# A minibinder against the strand edge of an AsnC family regulator

The site on this AsnC family transcriptional regulator posed a mixed chemical problem. An exposed β-strand offered backbone groups for hydrogen bonding, while the neighboring helix presented nonpolar side chains among polar and charged ones.

Target sequence: MVESILRILEDEGQCSAADLAERLGGDEAEIAAQLEALENDHVILGYRTLIDWEKIDEKRIYAFIEVKATPERGHGFDRLGDHIARFHEVHAVHLVSGTHDLNVIVHGKDLREVALFVSEKLAPLHGVNSTATSFILKSYKLEDRVIETESEDRRLSVTP

Starting binder: GYNVRVKIDFEKTEDGKLNITATIRGKDKKYDEEIKKARKAVYDYFEEVKKKVPDANPTIIFEQ

Modelled complex:
């Protein structure tokens, strides 16, 4: 039951307990209690809408930042990772097993804003030795959603 | 666009300087306007970072 609830929420976003009960053939009150428990236990971290910002003509870019750092005695990379995670610009932070230590995903309006974040906030952090920033030029899939590079237009779907 | 790529590397040196290397890659001269835009964005960043980070040592590299 819990896994089925989580799969629906992951695929469709937030759903009422009533809608989940109808779809799963379960008791609404029991599902409502399960949702509350999942949120209180931080199994469900939150809900967010996936947006293709390119279709809105809004300046928004994402960048991957590979971080090479010196681990802190007794703490490894945890304090650094937690510190980086608190920046508004940061979309994700991961400890990775590659040639770099942390992988940081950030967003901004343009190259300048992202680069200034790195030079003013990320790179100066104690223990950060080097960074390599790569800008995302095009996204083909995001959070299990395929992004079509050519949007379907109602006008184009009705051929004269 | 997709035919011009920018990478920015940041490295702290042992003497406390901050080496910033921006690499612009464009494989086809027909994208000269995209290269000009990327170059301007990088130079605008370099101009601002020099003011905000006094020990910054920015360098730009053009590749195919």

All structures were computed, and each change in binding reflects how a structure prediction model rated that variant's interface, not a measurement. Below, residues numbered above 100 belong to the target and all others to the binder. Each step was made on the best design so far, called the reference.

## The strand edge and the helix beside it

Step 1 changed Gly1 to Leu, Arg5 to Ile and Lys12 to Arg, and predicted binding was much weaker, with no reliable placement of the binder. Arg5 had rested on Leu137, and Lys12 had hydrogen-bonded to the backbone of Ala123, Pro124, Leu125 and Val128. Arginine's broader tip may have fitted that loop poorly, though no edit was tested alone.

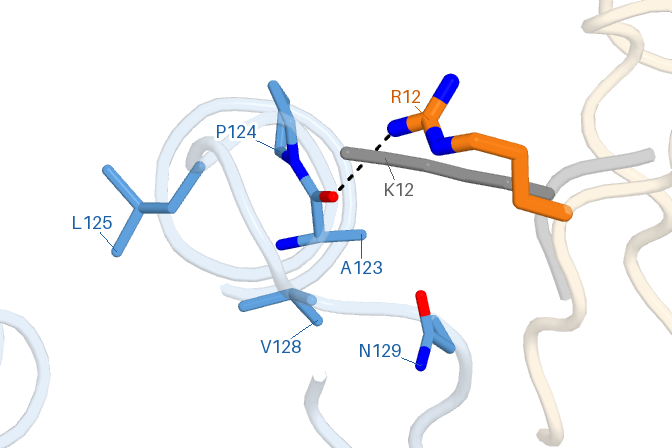
Lys12 to Arg beside Ala123, Pro124, Leu125, Val128 and Asn129, with the old side chain gray, the new one orange and target residues blue. Each close-up shows one of several predicted models, with close polar atoms joined by dashes; the discussion ignores those that don't recur across predictions.

In step 2, Tyr45 to Phe came out far behind in the prediction and left the pose uncertain. This helix tyrosine had lain against Ala115, Leu116 and Ser119 and hydrogen-bonded to Ser119. Only its hydroxyl was removed, which suggested that the bond helped position the helix.

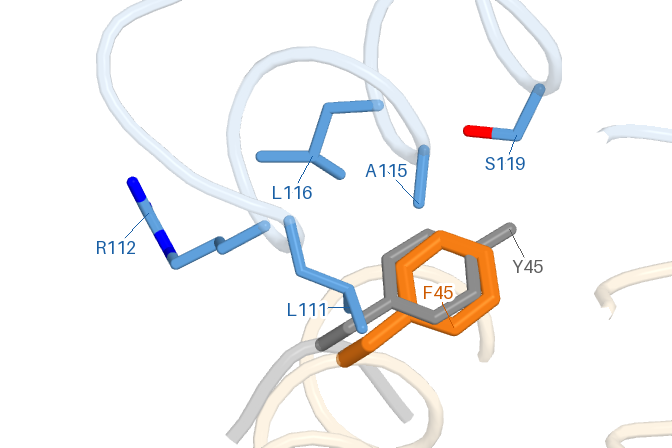
Tyr45 to Phe near Leu111, Arg112, Ala115, Leu116 and Ser119.

Step 3, Ile8 to Thr with Lys52 to Tyr, was expected to hurt greatly and gave no dependable complex. Ile8, on the binder's first strand, had covered Leu111 and Phe135, and Lys52 had formed a salt bridge with Glu120. A more polar residue on that patch or the lost charge could have been responsible.

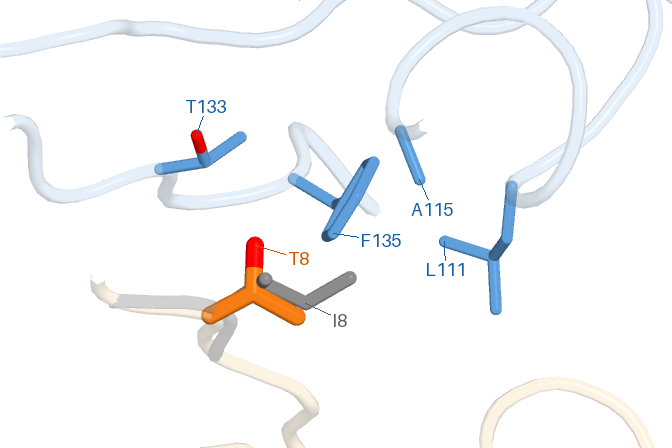
Ile8 to Thr beside Leu111, Ala115, Thr133 and Phe135.

With Tyr2 to Ile, Ile8 to Asp and Asp9 to Tyr, step 4 was predicted to bind far more weakly, and its position was unresolved. Tyr2 had leaned on Leu137 and Lys138, while Asp9 had only grazed the target strand. A carboxylate between Leu111 and Phe135 was a likely cost, since burying a charge strips away its water.

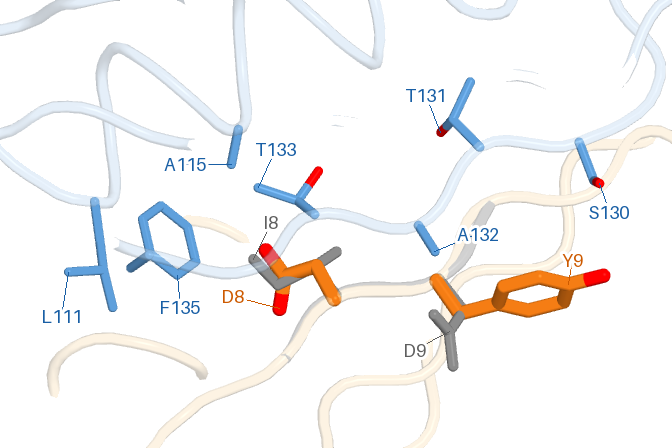
Ile8 to Asp and Asp9 to Tyr near Leu111, Ala115, Ser130 to Thr133, and Phe135.

## The N-terminal loop and the binder helix

Step 5 changed Gly1 to Ile, Tyr2 to Phe and Val49 to Ala, and came out behind in the prediction. Phe2 only brushed Leu137 and lost Lys138, while positions 1 and 49 gave up their faint contacts. Tyr45 gained a hydrogen bond to the Ala115 backbone, apparently too little to compensate.

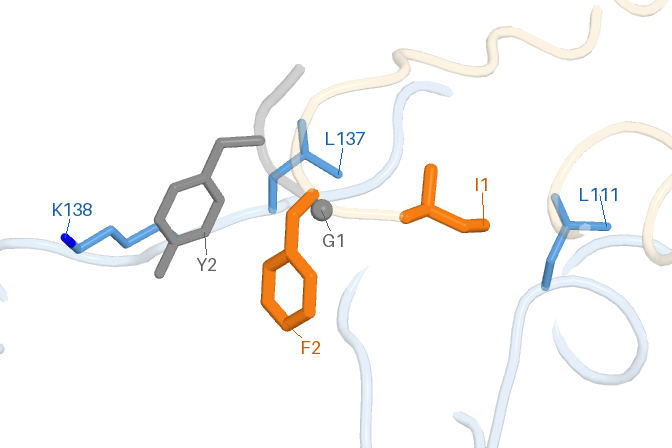
Tyr2 to Phe and Gly1 to Ile near Leu111, Leu137 and Lys138.

Step 6 combined Asp9 to Ala, Glu11 to Asp and Glu48 to Ile. Predicted binding was much weaker, and the model could not settle on a pose. Glu11 had touched Ser130, and Glu48 had lain on Leu116 while pairing with Arg112, a salt bridge that isoleucine could not supply.

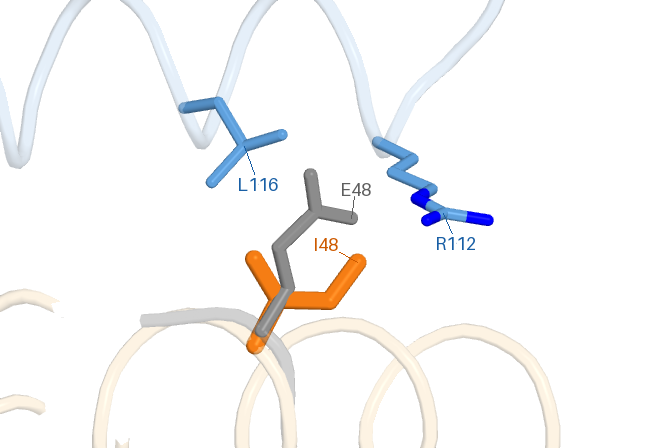
Glu48 to Ile beside Arg112 and Leu116.

Val4 to Met, Glu48 to Arg and Lys52 to Leu, in step 7, were expected to hurt badly, and yielded no trustworthy placement. Val4 had hardly reached Leu137. The helix edits removed the charged partners of both Arg112 and Glu120 and put a positive charge near Arg112, plausibly the larger problem.

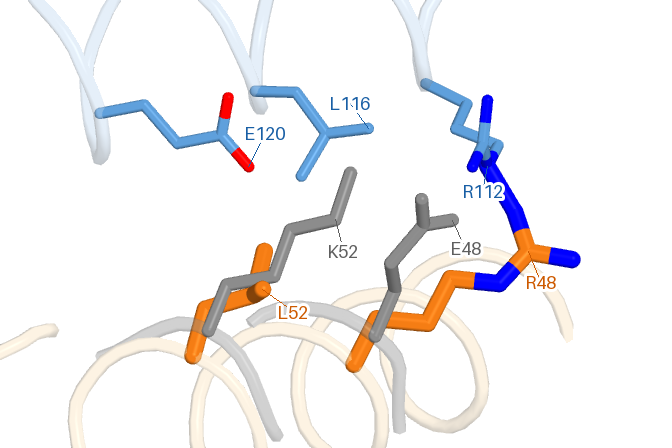
Glu48 to Arg and Lys52 to Leu beside Arg112, Leu116 and Glu120.

Step 8, Arg39 to Gln, left predicted binding essentially unchanged. Neither side chain made lasting contact with the target from this helix position. The starting design remained the reference.

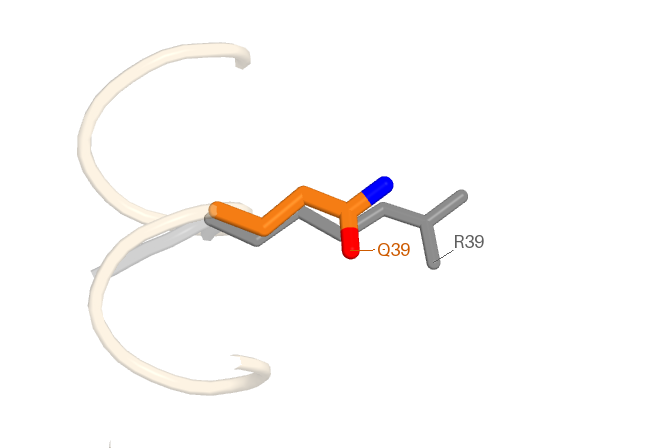
Arg39 to Gln, with no target residue close enough to be drawn.

## The nonpolar surface under positions 8 and 10

Step 9 changed Ile8 to Phe and Ala41 to Ile, and was predicted to bind more tightly, so it became the reference. Phe8 kept Leu111, Phe135 and the backbone bond to Thr133, and also reached Ala115. On the helix, Ile41 settled against Leu111, which alanine had only skimmed. Leu18 gained Ser119 and Ala123, although Val6 lost Phe135 and Phe10 lost Ala123. Fuller nonpolar coverage may have helped, but neither edit could be credited alone.

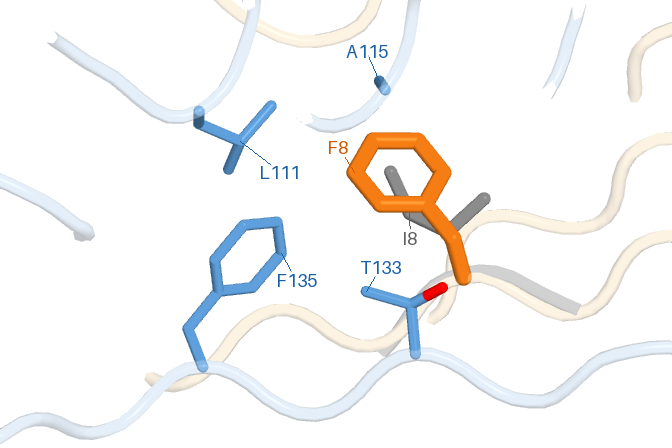
Ile8 to Phe beside Leu111, Ala115, Thr133 and Phe135.

Phe8 to Tyr, step 10, fell far behind in the prediction. The ring still met Ala115 and Phe135, and the backbone bond held, but contact with Leu111 disappeared. The hydroxyl probably found no room or partner in these nonpolar surroundings.

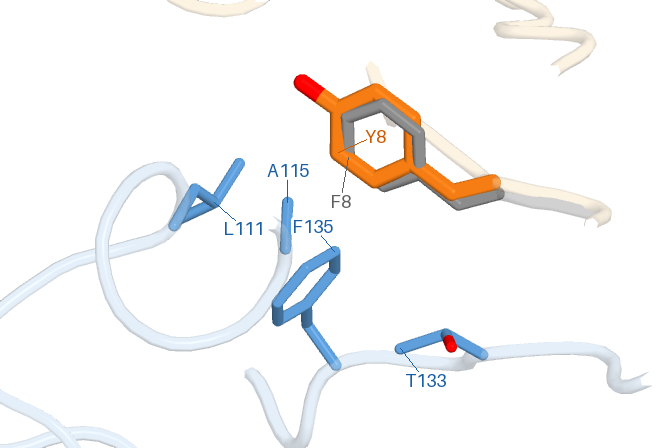
Phe8 to Tyr beside Leu111, Ala115, Thr133 and Phe135.

In step 11, Phe10 to Ile made predicted binding stronger and was carried forward. Isoleucine retained Val118, Ser119 and the backbone bond to Thr131, and added Ala123. Lys52 regained its salt bridge with Glu120, while Lys12, Tyr45 and Val53 each gave up some contact. The compact, β-branched side chain probably suited both its strand and the space against the target helix.

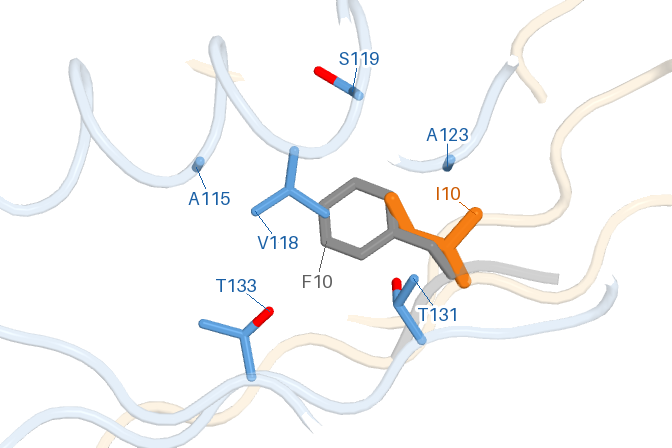
Phe10 to Ile near Ala115, Val118, Ser119, Ala123, Thr131 and Thr133.

## The helix face and the paired strands

Step 12, Tyr45 to Phe with Glu48 to Asp, was predicted to bind more weakly. Asp48 still paired with Arg112, and Phe45 kept the ring's packing but lost the hydrogen bond to Ser119. The bridge from Lys52 to Glu120 also broke. The missing hydroxyl was a likely contributor, given step 2.

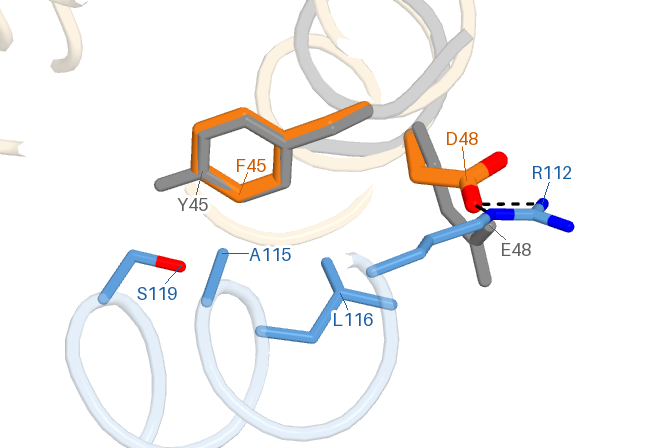
Tyr45 to Phe and Glu48 to Asp beside Arg112, Ala115, Leu116 and Ser119.

Tyr2 to Asn with Phe8 to Ile, in step 13, came out about level in the prediction and was not kept. Asn2 barely reached Leu137, and Ile8 held Phe135 and Thr133 but lost Leu111 and Ala115. The thinner contacts did not explain the even result.

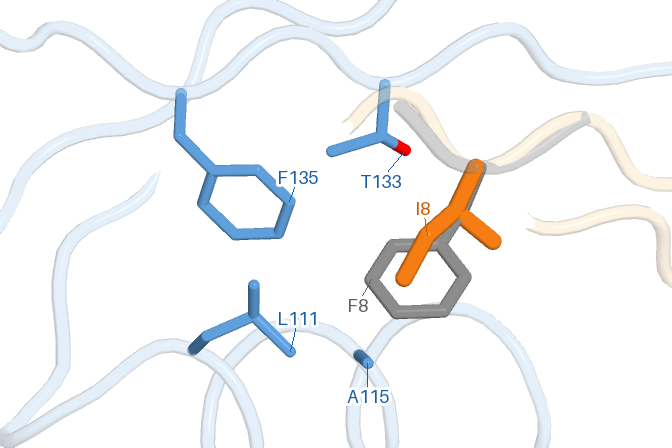
Phe8 to Ile beside Leu111, Ala115, Thr133 and Phe135.

Step 14 changed Tyr2 to Thr, Phe8 to Lys and Val49 to Tyr. Predicted binding was far weaker, with no credible pose. Lysine brought a charge to the nonpolar patch that Phe8 had covered, and tyrosine may have crowded Leu116 and Ser119, which Val49 had lightly touched.

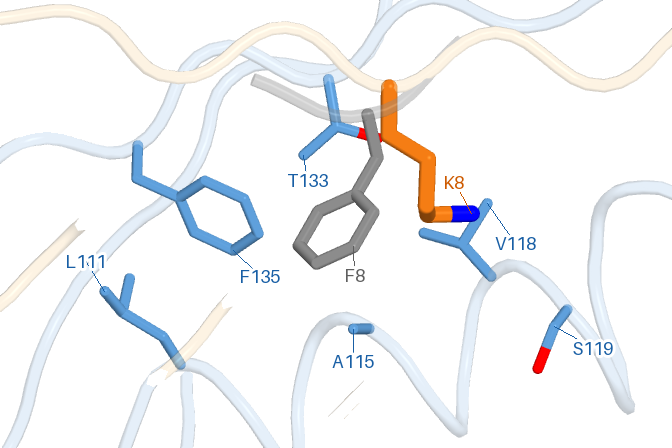
Phe8 to Lys near Leu111, Ala115, Val118, Ser119, Thr133 and Phe135.

Step 15 made Phe8 to Ile alone, with no clear change in predicted binding, so the reference stood. Ile8 again kept Phe135 and the Thr133 backbone bond while releasing Leu111 and Ala115. An aromatic ring was apparently unnecessary here, and the comparison with step 13 suggested that Tyr2 added little in this background.

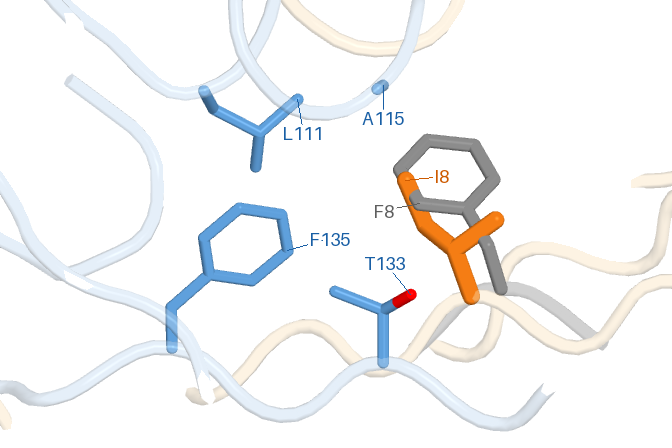
Phe8 to Ile, as a single edit, beside Leu111, Ala115, Thr133 and Phe135.

In step 16, Lys12 to His with Leu18 to Tyr was expected to hurt severely. His12 still bonded to the backbone of Ala123, Val128 and Asn129, but no longer to Pro124 or Leu125. On the second strand, Tyr18 traded leucine's contacts with Ser119 and Ala123 for Pro124. The short, rigid histidine probably could not reach the loop's carbonyls as lysine had, though Tyr18 may have shared the cost.

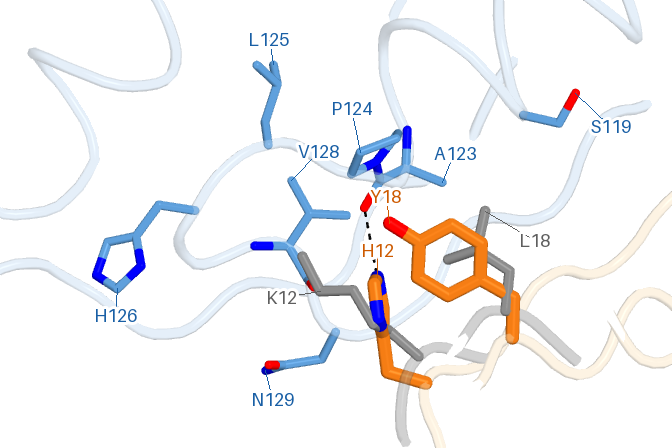
Lys12 to His and Leu18 to Tyr near Ser119, Ala123 to His126, Val128 and Asn129.

Step 17 changed Lys7 to Thr, Phe8 to Ile and Ile41 to Ala, came out ahead in the prediction, and became the reference. Thr7, like lysine, only skimmed Thr133 and Ser134. Ile8 and Ala41 both met Leu111, and Tyr45 and Glu48 packed against Arg112, although Lys52 lost its salt bridge. Since Ile8 alone had been neutral, the gain probably involved threonine's preference for strands, a closer helix fit with alanine, or the combination.

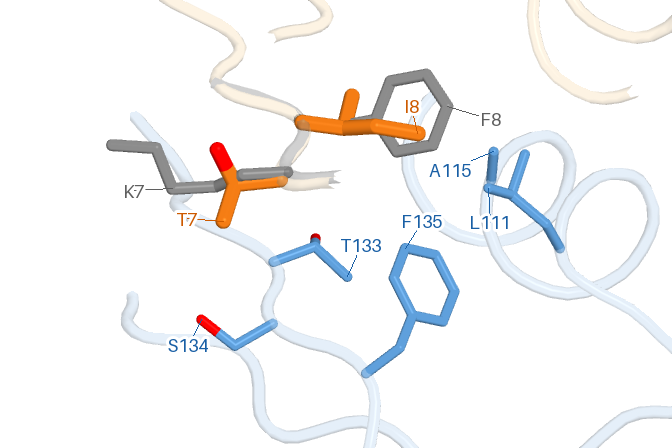
Phe8 to Ile and Lys7 to Thr near Leu111, Ala115, Thr133, Ser134 and Phe135.

Step 18 combined Tyr2 to Asn, Tyr45 to Phe and Glu48 to Asp, and predicted binding was weaker. Asn2 kept Leu137 but not Lys138. Phe45 lost the Ser119 hydrogen bond and its contact with Arg112, while Asp48 preserved the salt bridge. Ile8 and Ala41 both slipped off Leu111, suggesting a shifted interface.

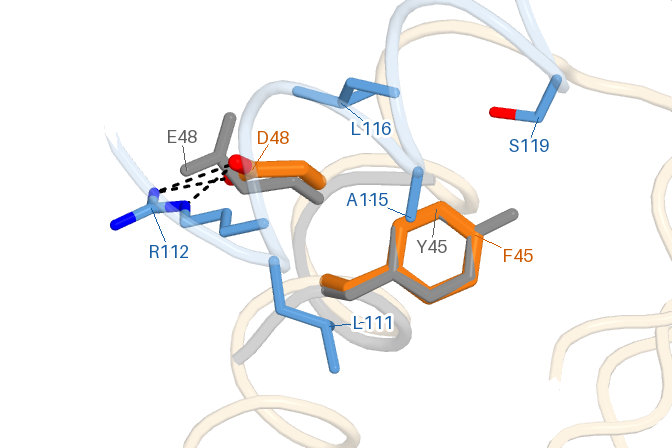
Tyr45 to Phe and Glu48 to Asp near Leu111, Arg112, Ala115, Leu116 and Ser119.

## What the site asks of a binder

The best design came from step 17. It had a confidently modelled interface and was predicted to bind far more tightly than the start. Positions 8 and 41 had returned to their original residues, leaving only Lys7 to Thr and Phe10 to Ile.

Final binder: GYNVRVTIDIEKTEDGKLNITATIRGKDKKYDEEIKKARKAVYDYFEEVKKKVPDANPTIIFEQ

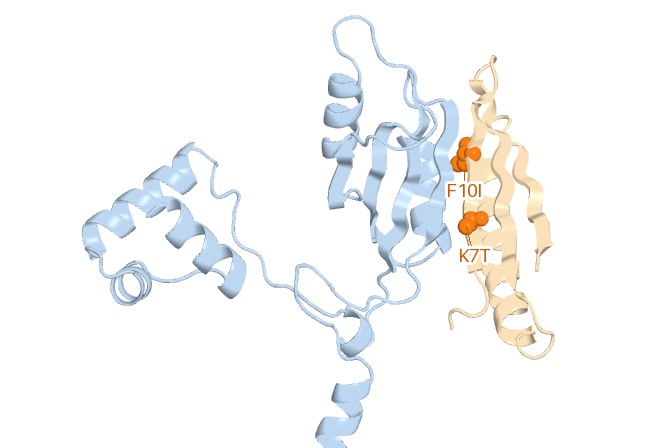
The final complex, with the target pale blue, the binder pale orange and side chains that differ from the start as orange spheres.

The predictions favored a strand paired through positions 8, 10 and 12 with the backbone of Thr133, Thr131 and Asn129. Position 8 suited a fully nonpolar side chain, Ile or Phe, over Leu111 and Phe135. Position 10 did better with Ile than Phe against Val118, Ser119 and Ala123. On the helix, they favored Tyr45, with its hydroxyl bonded to Ser119.

Support was less direct, coming from combined edits, for Lys12 reaching into the loop after the target helix, Leu18 beside it, Glu48 opposite Arg112, Lys52 near Glu120 and Thr7 in the strand. Arg39 tolerated Gln, and Tyr2 tolerated Asn. The changes to avoid, according to the predictions, were polar or charged groups at position 8, loss of the Tyr45 hydroxyl and, more tentatively, replacement of Lys12 or Glu48.